Mutating a nanobody against a bacterial DUF4160 domain-containing protein

Target, the DUF4160 domain-containing protein: MRIINIHSPDIKQYQEFYTMPIIARFYGIIIKMFFIQSEHQPPHFHAIYGEYNAIFAIESLEMIEGDLPKRAYAFIAEWAQEHQQELLDMWNTQEFKQLPGLE

Starting nanobody, numbered sequentially like the target: EVQLVESGGGLVQPGGSLRLSCTASGMDDDVHFMGWYRQAPGNQRELAATITSRGRPKYADSVKGRFTISRDKNTVYLQMNSLKPEDTAVYYCHLFLIIGSNHSAHYWGQGTQVTVSS

Folding the sequences together gives this model.
Amino acid sequence: MRIINIHSPDIKQYQEFYTMPIIARFYGIIIKMFFIQSEHQPPHFHAIYGEYNAIFAIESLEMIEGDLPKRAYAFIAEWAQEHQQELLDMWNTQEFKQLPGLE
Amino acid sequence: EVQLVESGGGLVQPGGSLRLSCTASGMDDDVHFMGWYRQAPGNQRELAATITSRGRPKYADSVKGRFTISRDKNTVYLQMNSLKPEDTAVYYCHLFLIIGSNHSAHYWGQGTQVTVSS
């Protein structure tokens, strides 16, 4: 196993890519947000559910990419609508915060 | 296919009340959000209130405490109390429907005019 120096460009890039913050968890769903993906996508977040991975537009709540079981999609859409302004704020300010999960 | 039938708009004096309703039909799947957006002349359309299929409401700050949204299956109601001239707008029924594993749709009513003036 290769030891990676935390001060090298490889470590810094690796940490940014694999340590993206988890914004929320609920019902087995993980929500993440990060800015280094596509320069021209609308404000968006990622949802991970088991082997499923999807990208959602924050403003429309529509899925941009991927697929999910319909029940998970429904939970995500409800959660994201509740927190829509907070998600937009985090996207615009680049200041990440954890949010409550769906109750 | 999907149809939205709105009612309840009109002219009212400041401090008055109106109740809007909207019935959605023609869907095979669950309606996730129903609600109302409004648009005053010269402004962009903005959220007034929404309610989820679980009955959880959300309100714009400008209407909190005065408007109440409620839902009975595919019919949504907006009780508007203590109306102000700044509430004057066209109110559009809005529907968000998850159709499949990777797509959804937004549907809009034709709009109903609410006018608050003395």

All structures and binding changes here are computed predictions, not laboratory measurements.

1. p.Phe33Trp + p.Asn102Asp. The nanobody's Phe33, in CDR1, rests against target Leu61, Ala77, Glu78 and Gln81, while Asn102 in CDR3 touches target Asp67. The result is a predicted loss. Both replacements keep the same partners, so the larger ring may add only bulk, and Asp102 may be repelled by Asp67.

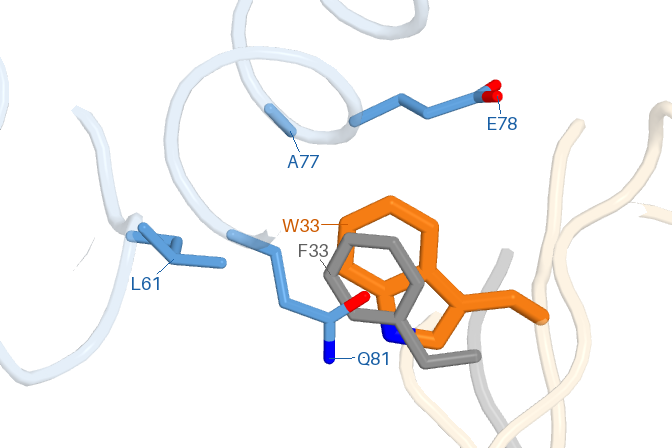
p.Phe33Trp beside target Leu61, Ala77, Glu78 and Gln81, with the old side chain gray, the new one orange and target residues blue. These views use one predicted model apiece and draw its polar contacts as dashes; the text goes by what most predictions agree on, which may be fewer bonds.

2. p.Ile98Val + p.Asn102Ile. In CDR3, Ile98 lies across target Lys70, Tyr73 and Ala74, and Asn102 meets target Asp67. A large predicted loss follows, with no reliable bound structure. Valine may be too short, or isoleucine too greasy beside an acid.

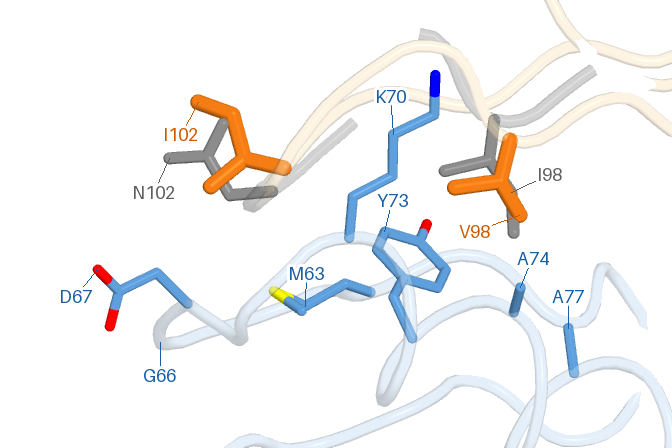
p.Ile98Val + p.Asn102Ile near target Asp67, Lys70, Tyr73 and Ala74.

3. p.Val31Tyr + p.His103Ser. Val31 in CDR1 has no consistent partner, and His103 in CDR3 only grazes target Tyr73. This variant brings a predicted gain and becomes the parent sequence. Tyr31 reaches target Lys70, Arg71 and Ala74, while Ser103 stays peripheral. A ring lying against long basic side chains is a plausible cause, though neither mutation is tried alone.

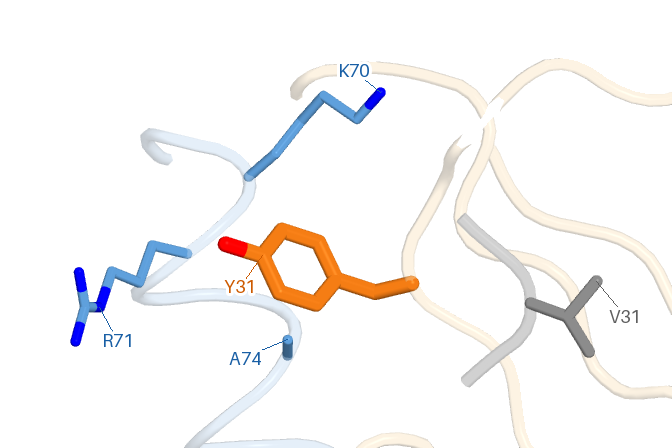
p.Val31Tyr with target Lys70, Arg71 and Ala74, the old binder overlaid on the new pose.

4. p.Phe33Tyr + p.Ser101Pro. Phe33 covers the target patch around Ala77, and CDR3's Ser101 forms a backbone-to-backbone hydrogen bond with target Leu68. The predicted loss is large, and the complex cannot be modelled with confidence. Proline lacks an amide hydrogen and could disrupt that pairing, or the tyrosine hydroxyl may not fit.

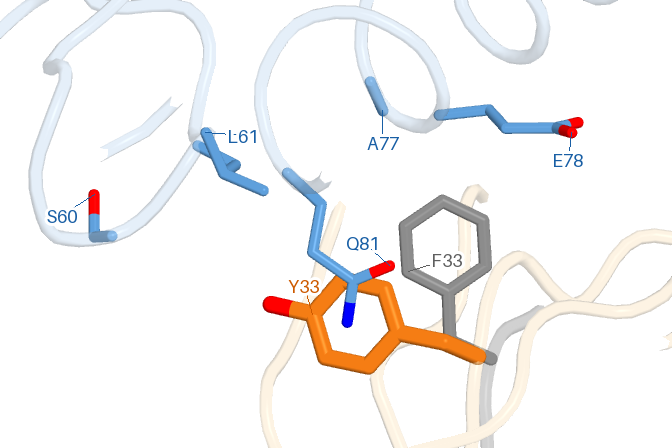
p.Phe33Tyr among target Leu61, Ala77, Glu78 and Gln81.

5. p.Phe33Ile + p.Asn102Ser. The old residues again touch the target's Ala77 patch and Asp67, respectively. The pair yields a predicted gain and is carried forward. Ile33 contacts just target Ala77 and Gln81, Ser102 stays against Asp67, and the binder's Arg54 picks up target Phe75. Smaller side chains may let the loops settle closer.

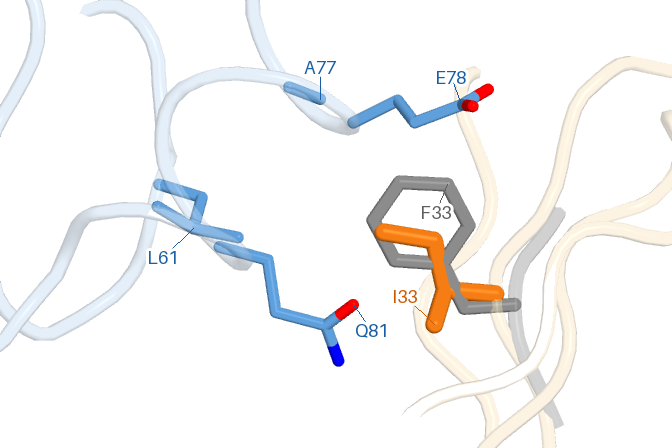
p.Phe33Ile with target Leu61, Ala77, Glu78 and Gln81.

6. p.Tyr31Lys + p.Ser104Asn. Tyr31 leans on target Lys70, Arg71 and Ala74, while Ser104 in CDR3 hydrogen-bonds to target Tyr73. Here the predicted loss is large, and no dependable pose emerges. Lysine would bring positive charge to an already basic patch, and asparagine may be too big for serine's place.

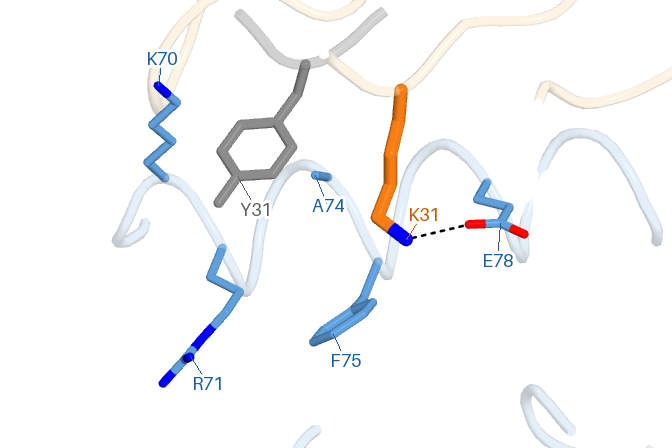
p.Tyr31Lys near target Lys70, Arg71 and Ala74.

7. p.Ser104Pro + p.His106Asn. Ser104 bonds to target Tyr73, and nearby His106 packs against and hydrogen-bonds to target Glu62 and the backbone of Ser60. Changing both gives a large predicted loss. Pro104 touches Glu62 and Tyr73 without the hydrogen bond, and Asn106 keeps only the Glu62 bond. The binder's Tyr31 also shifts toward target Glu78, suggesting that a loosened CDR3 disturbs the whole fit.

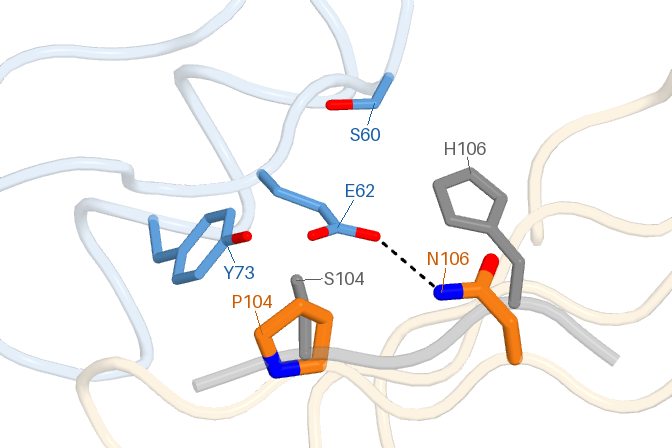
p.Ser104Pro + p.His106Asn with target Ser60, Glu62 and Tyr73.

8. p.Tyr31Arg + p.Arg56Tyr. Tyr31 sits on the target's basic patch, and Arg56 in CDR2 forms a salt bridge with target Glu78. The outcome is a large predicted loss. Arg31 pairs with Glu78 but comes close to the like charge of target Arg71, while Tyr56 contacts target Glu82. Repulsion and the removal of CDR2 charge could both contribute.

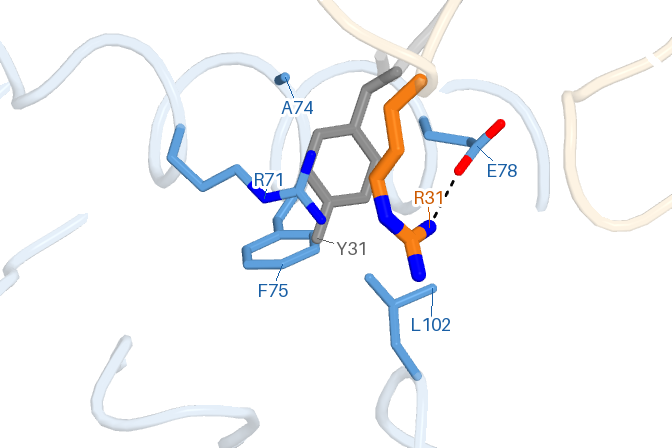
p.Tyr31Arg with target Arg71, Phe75 and Glu78, the old binder overlaid on the new pose.

9. p.Lys58Tyr + p.Ser102Thr. Lys58 in CDR2 touches target Gln81 and bonds to its backbone, and Ser102 abuts target Asp67. Predicted binding is about level, so the parent sequence stays. Tyr58 moves its packing and backbone bond to target Glu82, and Thr102 adds target Met63. These look like roughly equivalent trades.

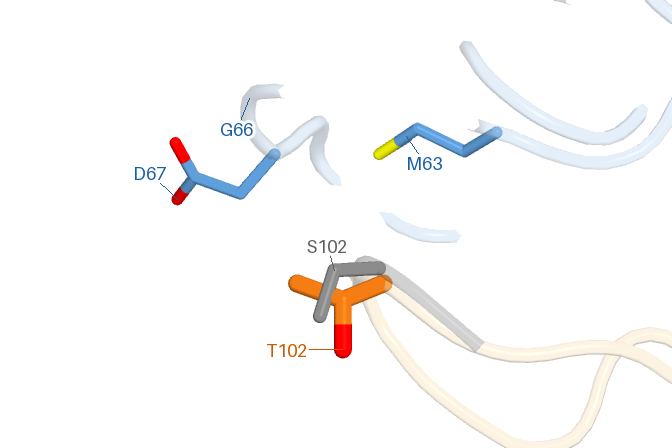
p.Ser102Thr beside target Met63, Gly66 and Asp67.

10. p.Thr52Ser + p.Gly100Ser. Thr52 in CDR2 presses on target Glu78, while Gly100 in CDR3 skims target Lys70 and Tyr73. A predicted gain makes this the new parent sequence. Ser52 now hydrogen-bonds to Glu78, perhaps because its hydroxyl turns more freely without the methyl group, and the binder's Arg56 switches its salt bridge to target Glu82. Ser100 remains marginal but could influence the loop's shape.

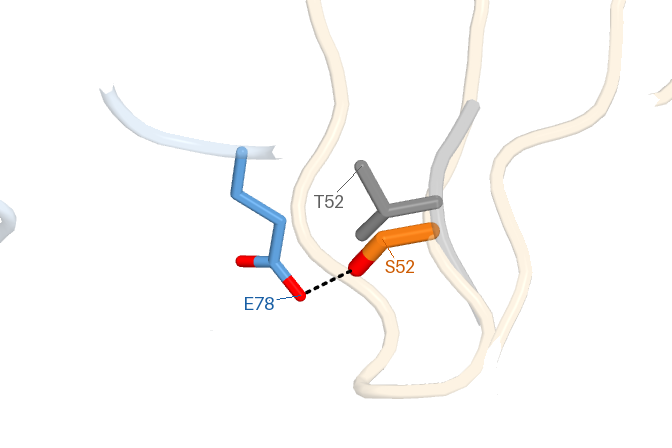
p.Thr52Ser next to target Glu78.

11. p.Asp28Ile + p.Lys58Tyr. Asp28 in CDR1 makes no lasting contact, and Lys58 lies against target Gln81 and Glu82. The prediction is essentially unchanged, and the variant is set aside. Ile28 also finds no partner and Tyr58 keeps Glu82. A new hydrogen bond from framework Tyr37 to target Gln81 brings no evident net benefit.

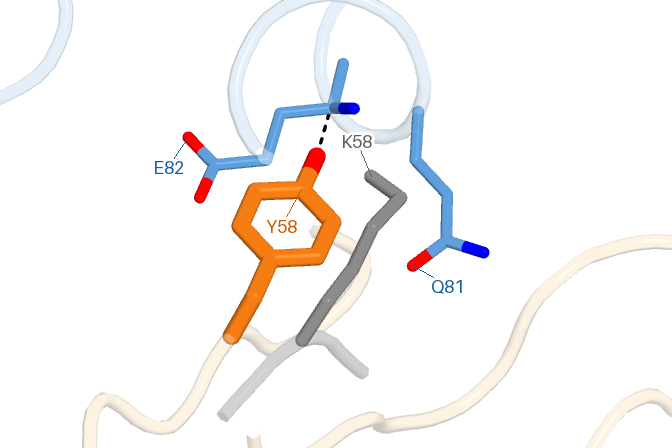
p.Lys58Tyr beside target Gln81 and Glu82.

12. p.Arg54Glu + p.Ser104Lys. Arg54 in CDR2 rests on target Phe75 and forms a salt bridge with Glu78, while Ser104 bonds to target Tyr73. This combination produces a large predicted loss. Glu54 finds target Arg71 instead, and Lys104 only brushes its surroundings. The new salt bridge apparently cannot replace the contacts given up at the two positions.

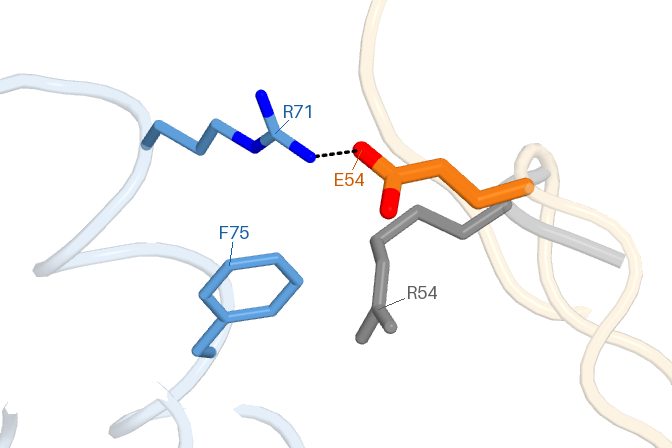
p.Arg54Glu with target Arg71 and Phe75, the old binder overlaid on the new pose.

13. p.Pro57Leu + p.Lys58Tyr. Pro57 in CDR2 has no regular partner, and Lys58 touches target Gln81 and Glu82. The variant shows a predicted gain and replaces the parent sequence. Tyr58 packs on Glu82, the binder's Tyr37 bonds to Gln81, and Leu57 stays off the target. Much the same happens in variant 11, so contacts do not explain the gain, though removing proline may relax the backbone.

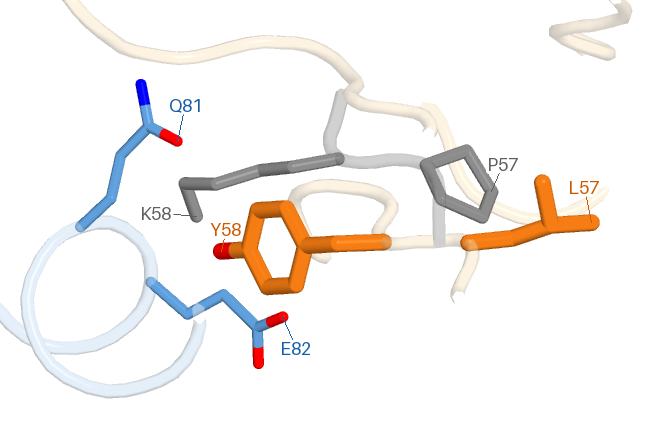
p.Pro57Leu + p.Lys58Tyr near target Gln81 and Glu82.

14. p.Tyr58Arg + p.Ser104Thr. Tyr58 lies on target Glu82, and Ser104 holds its hydrogen bond to target Tyr73. The predicted loss is large. Arg58 still touches Glu82, while Thr104 bonds to target Glu62 through its backbone and merely packs on Tyr73. Every replacement of Ser104 accompanies a large loss, which suggests a tight site, although each comes with a second mutation.

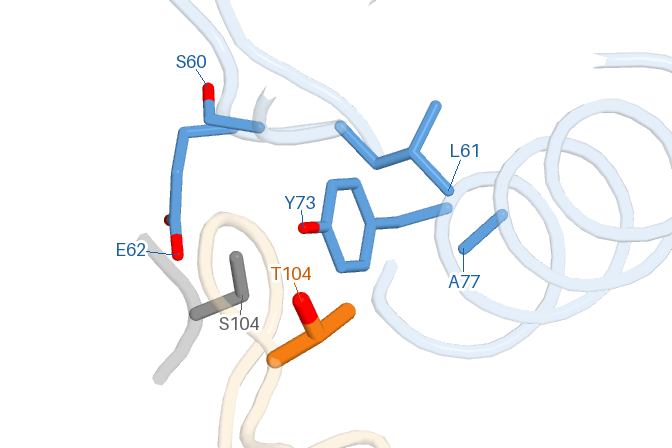
p.Ser104Thr among target Ser60, Leu61, Glu62, Tyr73 and Ala77.

15. p.Tyr58Asn + p.Ser102Asn. Tyr58 contacts target Glu82, and Ser102 contacts target Asp67. Little changes in the prediction, and the parent sequence is retained. Both asparagines keep those partners, and Asn58 adds a hydrogen bond to target Gln81. Position 58 seems not to require a ring.

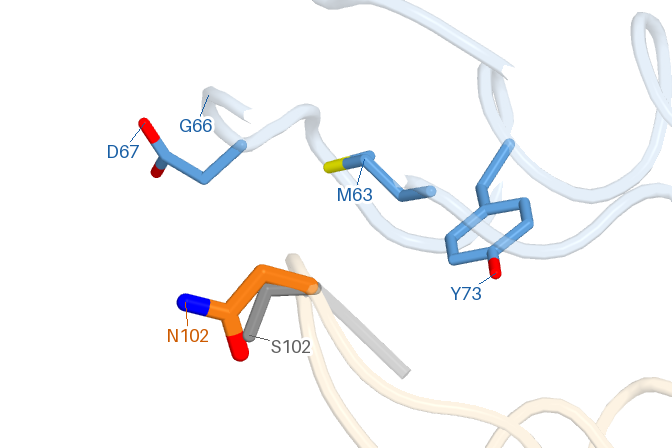
p.Ser102Asn near target Met63, Gly66 and Asp67.

16. p.Thr50Ser + p.Arg56Lys. Thr50 in CDR2 hardly reaches target Gln81, whereas Arg56 touches target Glu78 and Leu102 and forms a salt bridge with Glu82. The predicted effect is neutral, and neither mutation is kept. Ser50 stays at the margin and Lys56 preserves the salt bridge, so either basic residue appears to serve.

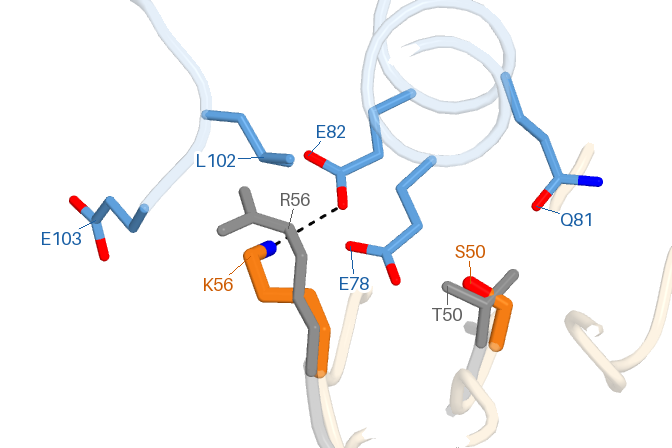
p.Thr50Ser + p.Arg56Lys with target Glu78, Gln81, Glu82, Leu102 and Glu103.

The best design is variant 13, a large predicted gain over the start with a confidently modelled interface. It carries p.Val31Tyr + p.Phe33Ile + p.Thr52Ser + p.Pro57Leu + p.Lys58Tyr + p.Gly100Ser + p.Asn102Ser + p.His103Ser.

Final sequence: EVQLVESGGGLVQPGGSLRLSCTASGMDDDYHIMGWYRQAPGNQRELAATISSRGRLYYADSVKGRFTISRDKNTVYLQMNSLKPEDTAVYYCHLFLIISSSSSAHYWGQGTQVTVSS

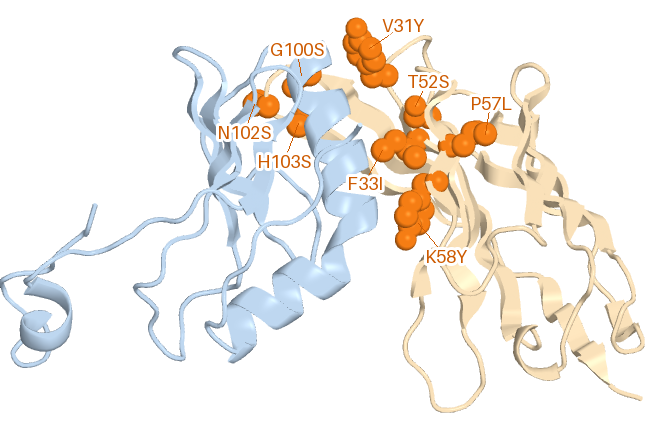
The whole final complex, with the target pale blue, the binder pale orange and side chains that differ from the start as orange spheres.

The predictions favor a binder that follows the changing charge along the target's helix from Lys70 to Glu82, though paired mutations leave each individual preference an inference. At the basic end, around target Lys70 and Arg71, they favor tyrosine at binder position 31 over lysine or arginine. In the middle, near target Ala77, compact isoleucine at 33 fares better than aromatic rings. At the acidic end, target Glu78 and Glu82 suit serine at 52 and positive charges at 54 and 56, while position 58 is more permissive.

CDR3 holds target Tyr73 and the neighboring loop. Here the predictions favor keeping the binder's Ile98 against Tyr73, the Ser101 backbone paired with target Leu68, and His106 at target Ser60 and Glu62. Position 102 suits a small, uncharged polar residue rather than aspartate or isoleucine. Above all, they favor keeping Ser104 with its hydrogen bond to Tyr73, and avoiding proline at 101 and 104.